The target was the helicase C-terminal domain of DEAD-box ATP-dependent RNA helicase 41 from Oryza sativa subsp. japonica.

Target sequence: SVKQVVIWVESKQKKQKIFEIMTSKQHFKPPAVVFVSSRIGADLLSEAITVATGLKVVSIHGDKTMNERRESLRRFLTGEVSVVVCTGVLGRGMDLLKVRQVILFDMPNSIDEYVHQVGRASRMGVEGMAIVFVNEEDRNLFRELVQILKTAGAPIPRELANSK

Starting minibinder: MKKAKRMFKRFLKNKKNRKQLEKFAKLLKKELGIDLDEIDADNMSDEEFKNFLSTVFFEAFLSDDFTDDFLGKLLEILKEGFR

Modelled complex:
Amino acid sequence: SVKQVVIWVESKQKKQKIFEIMTSKQHFKPPAVVFVSSRIGADLLSEAITVATGLKVVSIHGDKTMNERRESLRRFLTGEVSVVVCTGVLGRGMDLLKVRQVILFDMPNSIDEYVHQVGRASRMGVEGMAIVFVNEEDRNLFRELVQILKTAGAPIPRELANSK
Amino acid sequence: MKKAKRMFKRFLKNKKNRKQLEKFAKLLKKELGIDLDEIDADNMSDEEFKNFLSTVFFEAFLSDDFTDDFLGKLLEILKEGFR
């Protein structure tokens, strides 16, 4: 199973919040996958993490060649790289990965994709963690998300619980 | 490195980015004490320029005041400098 930690984070605060998490030895649990909504966003965030933390990070998205994606995955699987930042659309190679932590920087467009992304932290014998940023822009998913969180017994942020 | 420095000088003169460049200049002065008008990439060593690019990219990224297009162009320059 996967522990789901959903945090209400306004879009302008997401960058500060992820760096707070990734510089915290208590909260950051590599190897980790970070999901973002755009290809350029993946490139920008991966470089920003590298600059700020010195961690070895790669981005994976549709503008990468298949050879680039394979090499990035190889580096991640061998431990050479501790973080992947990717879009959800090209996460099929990621379906086989089991990581310690998943961070949904941007919510996906559907609840099915949410479940797939969170599921990357599902490890046999060890509970993984998914940290999930949500805000009002994700309102179309709230009903289904609340149901998932209730079924899992996960805490529900006040802002999400009070929304229709 | 010479290519990255040319790219940066061209980046600073692009009138399509005028408003973003004004914000960038204010950010650099406020956060780093740097006057962008006084930066001459050609007078920086290659290592100084790389460190400068990394620093200003991160500050601009973190501020959340810049478009993805603007940040993407700055990232292209940074990547060229580390080639």

All structures and outcomes here came from computational prediction, and none from laboratory measurement.

## Variant 1: positions 54 and 62

The binder's third helix received glycine in place of Ser54, which had touched the target's Val51, and isoleucine in place of Leu62, which had touched its Lys15 and Phe19. The variant was expected to surpass the starting design in binding, and became the current lead.

Gly54 only grazed Val51, while Ile62 kept both partners and added the target's Gln16. The binder's Phe58 lost Val51, and its Phe61 lost Phe19. The helix may have settled differently, but neither change could be credited alone.

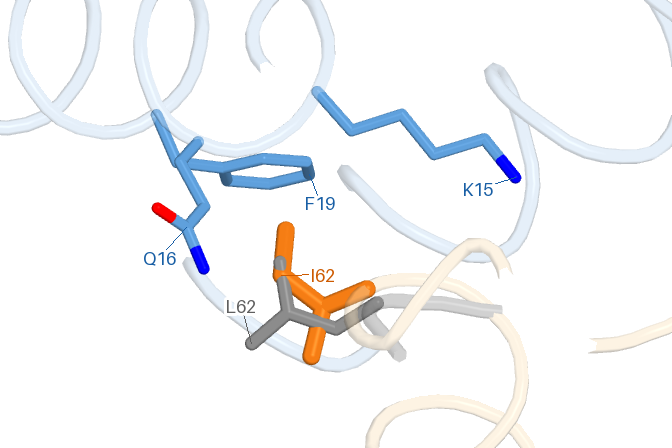
Isoleucine (orange) in place of Leu62 (gray), with the target's Lys15, Gln16 and Phe19 (blue). Throughout, dashed lines are the polar contacts of just the one model drawn; only those that persist from model to model count as bonds in the text.

## Variant 2: position 57

Leucine was put in place of Phe57, whose ring lay against the target's helical residues Leu44, Glu47 and Ala48. Per the model, this probably impaired recognition severely. No reliable complex emerged, suggesting that a smaller, branched side chain could not cover the patch as a flat ring did.

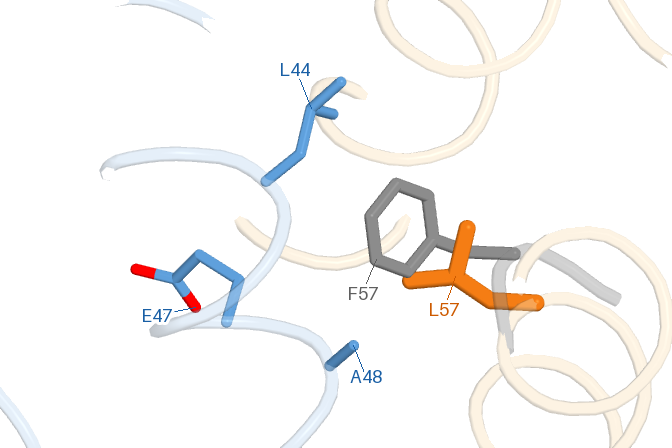
Leucine in place of Phe57, with the target's Leu44, Glu47 and Ala48.

## Variant 3: position 68

In the binder's fourth helix, serine stood in place of Asp68, which had touched the target's Ile40 and Leu44. Binding was predicted to be much worse. The binder could not be placed with confidence, perhaps for want of aspartate's shape or charge.

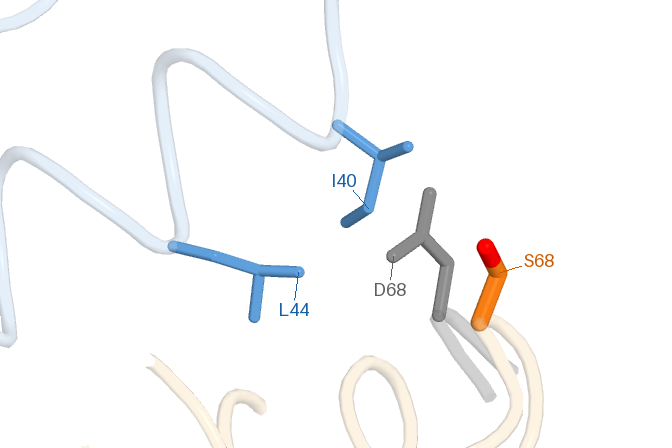
Serine in place of Asp68, overlaid on the earlier pose, with the target's Ile40 and Leu44.

## Variant 4: position 68

Isoleucine was tried in place of Asp68, beside the same two hydrophobic target residues. This variant was expected to bind far less avidly than the current lead. Its position was again uncertain, although isoleucine would ordinarily suit such neighbors. The contacts did not explain the preference for aspartate.

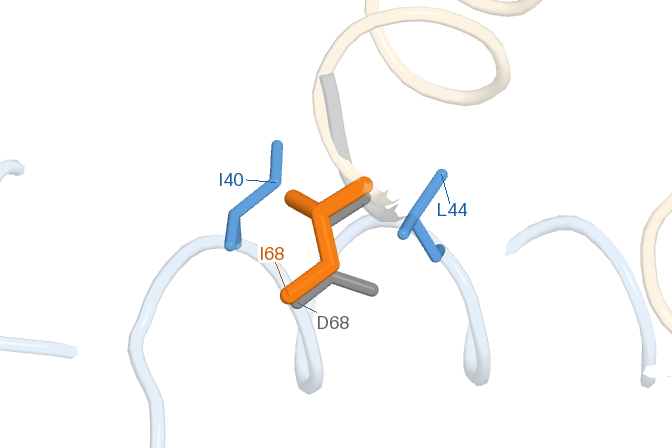
Isoleucine in place of Asp68, with the target's Ile40 and Leu44.

## Variant 5: position 54

Alanine went in place of Gly54, which just brushed the target's Val51. The change seemed to leave predicted affinity lower. The new methyl group rested against Val51, and may have held the two helices apart.

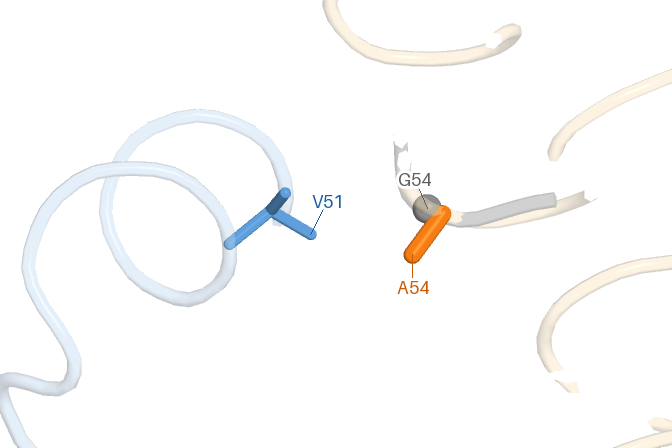
Alanine in place of Gly54, with the target's Val51.

## Variant 6: positions 57 and 61

This variant had tryptophan in place of Phe57 and tyrosine in place of Phe61. On the target, Phe57 had covered Leu44, Glu47 and Ala48; Phe61 had touched Lys15, Leu44, Leu45 and Ala48, with a backbone hydrogen bond to Lys15. The result was a much worse predicted binder.

Both new rings kept these contacts and the binder's Phe58 regained Val51, but its Ile62 lost all its target partners. Extra bulk at either position may have lifted that part of the helix.

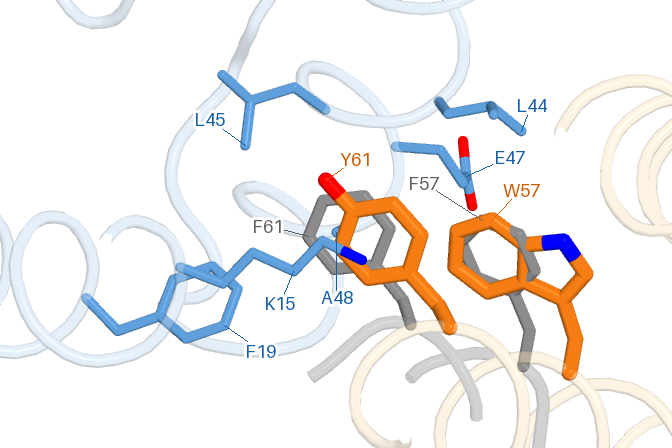
Tryptophan in place of Phe57 and tyrosine in place of Phe61, with the target's Lys15, Phe19, Leu44, Leu45, Glu47 and Ala48.

## Variant 7: positions 68 and 75

The fourth helix received glutamate in place of Asp68, next to the target's Ile40 and Leu44, and lysine in place of Leu75, next to its Asp43, Leu44 and Glu47. The variant was expected to fall short of the current lead in binding.

Both residues kept their partners, and the binder's Lys79 gained a salt bridge to Glu47. Either of the longer, more flexible side chains may have packed less snugly.

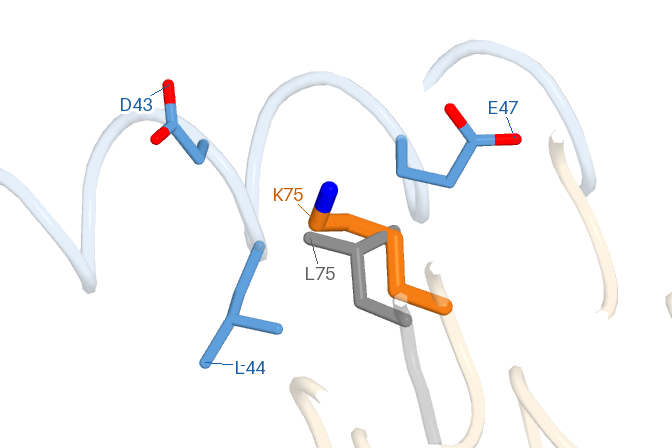
Lysine in place of Leu75, with the target's Asp43, Leu44 and Glu47.

## Variant 8: position 82

Lysine was put in place of Phe82, a fourth-helix residue without lasting target contact. Per the model, this probably enhanced recognition, and the variant became the current lead.

Lys82 formed a salt bridge with the target's Glu47, although the binder's Ile62 lost Gln16. Trading an idle hydrophobic ring for a complementary charge plausibly accounted for the gain.

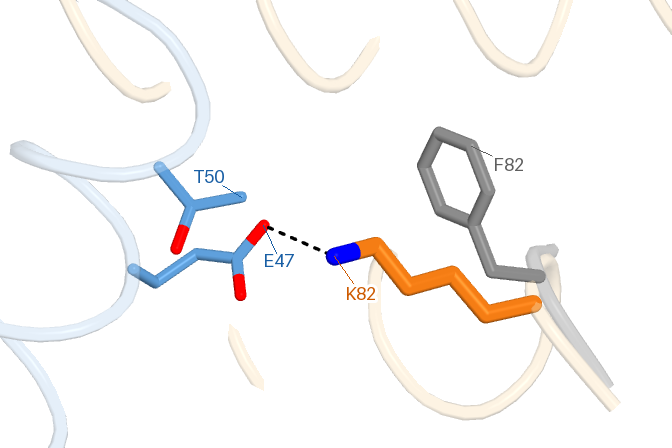
Lysine in place of Phe82, with the target's Glu47 and Thr50.

## Variant 9: positions 64 and 75

Tyrosine stood in place of Asp64, a loop residue salt-bridged to the target's Lys15, and proline in place of Leu75, which had touched its Asp43, Leu44 and Glu47. With these changes, binding was predicted to be far worse.

The model found no convincing arrangement. A charge pair was gone, and proline, lacking a backbone amide hydrogen, may also have disrupted the fourth helix.

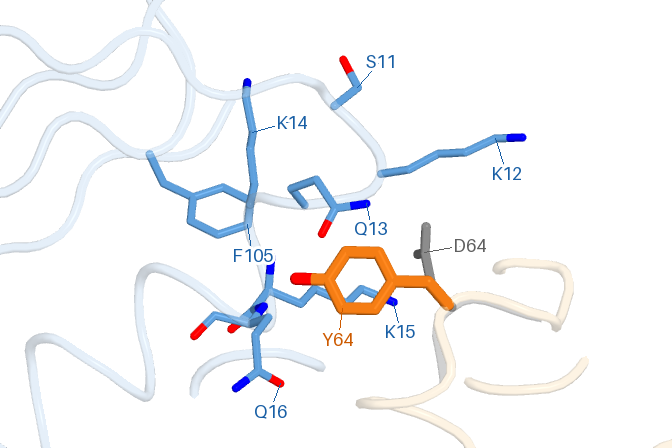
Tyrosine in place of Asp64, overlaid on the earlier pose, with the target's Ser11, Lys12, Gln13, Lys14, Lys15, Gln16 and Phe105.

## Variant 10: position 57

Tyrosine went in place of Phe57, over the target's Leu44, Glu47 and Ala48. The variant was predicted to bind about as well as the current lead, which was retained.

Tyr57 kept those contacts and hydrogen-bonded to the backbone of Leu44, while the binder's Lys79 no longer lay near the target's like-charged Lys64. The shared ring apparently mattered more than the added hydroxyl.

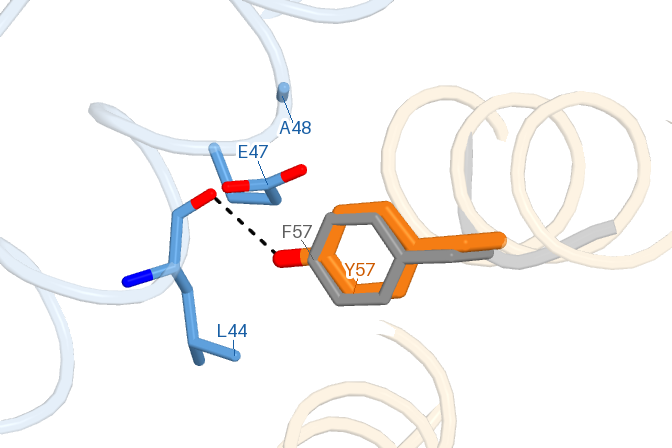
Tyrosine in place of Phe57, with the target's Leu44, Glu47 and Ala48.

## Variant 11: positions 57 and 82

Methionine in place of Phe57 was paired with glutamate in place of Lys82. Both old residues had met the target's Glu47, and Phe57 also its Leu44 and Ala48. The pair appeared to leave predicted affinity much lower.

No dependable binding mode remained. Losing the ring, setting a negative charge near Glu47, or both could have been responsible.

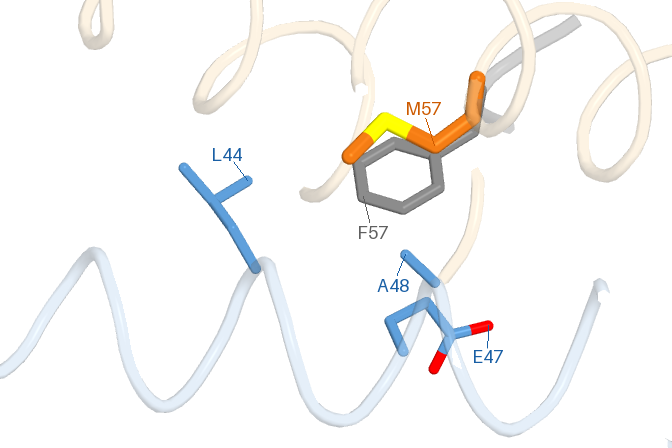
Methionine in place of Phe57, with the target's Leu44, Glu47 and Ala48.

## Variant 12: positions 1 and 55

The binder received serine in place of Met1, at its amino terminus, and lysine in place of Thr55, in the third helix. Neither old residue had touched the target consistently. The outcome was a better predicted binder, which became the current lead. The new residues made no steady contact either, so the interface offered no explanation.

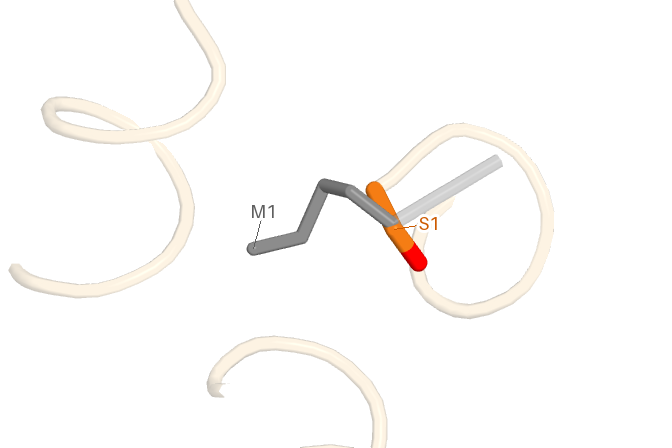
Serine in place of Met1, with no target residue near enough to draw.

## Variant 13: position 54

Valine was put in place of Gly54, on the fringe of the target's Val51. The variant was expected to fall far short of the current lead in binding.

Val54 pressed against Val51, and the binder's Ile62 lost the target's Lys15. Given the milder loss with alanine, the likely cause was crowding that grew with side-chain size.

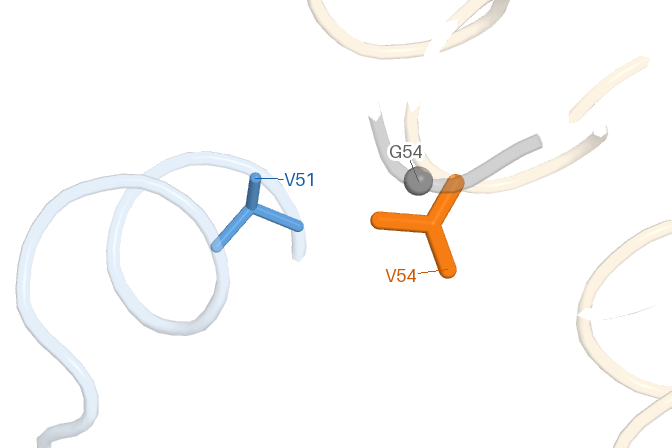
Valine in place of Gly54, with the target's Val51.

## Variant 14: positions 61 and 75

Methionine stood in place of Phe61, which had spanned the target's Lys15, Leu44, Leu45 and Ala48, and isoleucine in place of Leu75, beside its Asp43, Leu44 and Glu47. Per the model, these changes probably impaired recognition greatly.

The complex could not be modelled with confidence. Both residues stayed hydrophobic, so shape probably mattered at one or both sites.

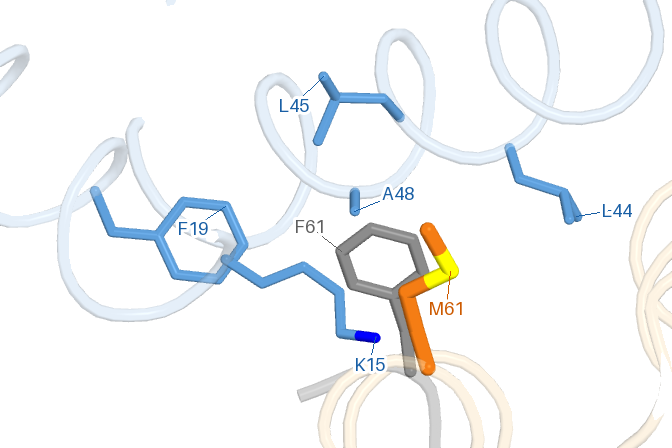
Methionine in place of Phe61, with the target's Lys15, Phe19, Leu44, Leu45 and Ala48.

## Variant 15: positions 29 and 57

Arginine in place of Lys29, a second-helix residue with no regular target partner, accompanied tyrosine in place of Phe57, over the target's Leu44, Glu47 and Ala48. The variant was predicted to bind about equally well, and the current lead stood.

Arg29 found no partner, and Tyr57 repeated its packing and its hydrogen bond to the Leu44 backbone. The two rings again seemed interchangeable.

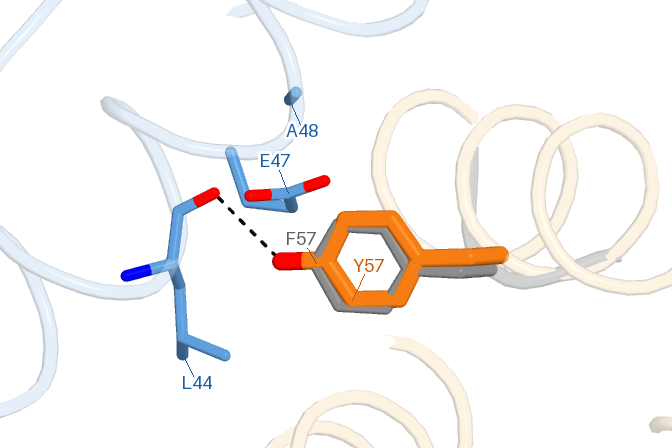
Tyrosine in place of Phe57, with the target's Leu44, Glu47 and Ala48.

## Variant 16: positions 64 and 75

Tyrosine went in place of Asp64, the salt-bridge partner of the target's Lys15, and asparagine in place of Leu75, which had touched its Asp43, Leu44 and Glu47. This variant was predicted to bind less avidly than the current lead.

Tyr64 touched the target's Ser11, Lys12 and Lys15 and hydrogen-bonded to the backbone of Ser11, Lys14 and Lys15, while Asn75 lost Asp43. The new contacts apparently did not repay the loss of the salt bridge, the leucine, or both. That a complex formed here suggested proline had been the greater problem in variant 9.

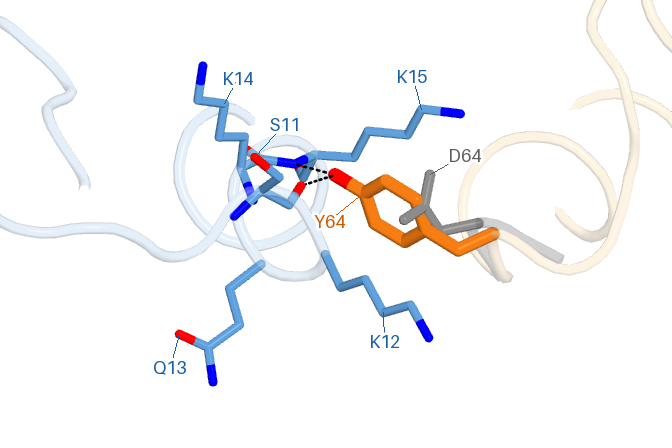
Tyrosine in place of Asp64, with the target's Ser11, Lys12, Gln13, Lys14 and Lys15.

## What the predictions favored

Variant 12, carrying Ser1, Gly54, Lys55, Ile62 and Lys82, was the best design overall. Its interface was modelled with confidence, and it was predicted to bind far better than the starting design.

Final sequence: SKKAKRMFKRFLKNKKNRKQLEKFAKLLKKELGIDLDEIDADNMSDEEFKNFLGKVFFEAFISDDFTDDFLGKLLEILKEGKR

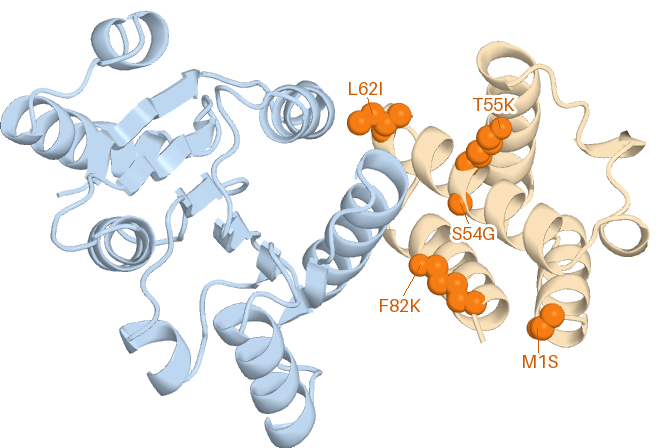
The final complex, with the target pale blue, the binder pale orange and the changed side chains as orange spheres.

The predictions favored a hydrophobic binder face over the target's Phe19, Leu44, Leu45 and Ala48. Binder position 57 called for phenylalanine or tyrosine, and position 54 for glycine, leaving room for the target's Val51. Phe58, Phe61, Ile62, Leu71, Leu75 and Leu78 completed this face, although none was changed alone. Around it, the binder's Asp64 paired with the target's Lys15 and its Lys82 with the target's Glu47, while aspartate was preferred at 68 for reasons that remained unclear.

The predictions argued against added bulk at 54, non-aromatic residues at 57, and serine or isoleucine at 68. Every variant that replaced Phe61, Asp64 or Leu75 also fared worse, though always with a second change that may have shared the blame.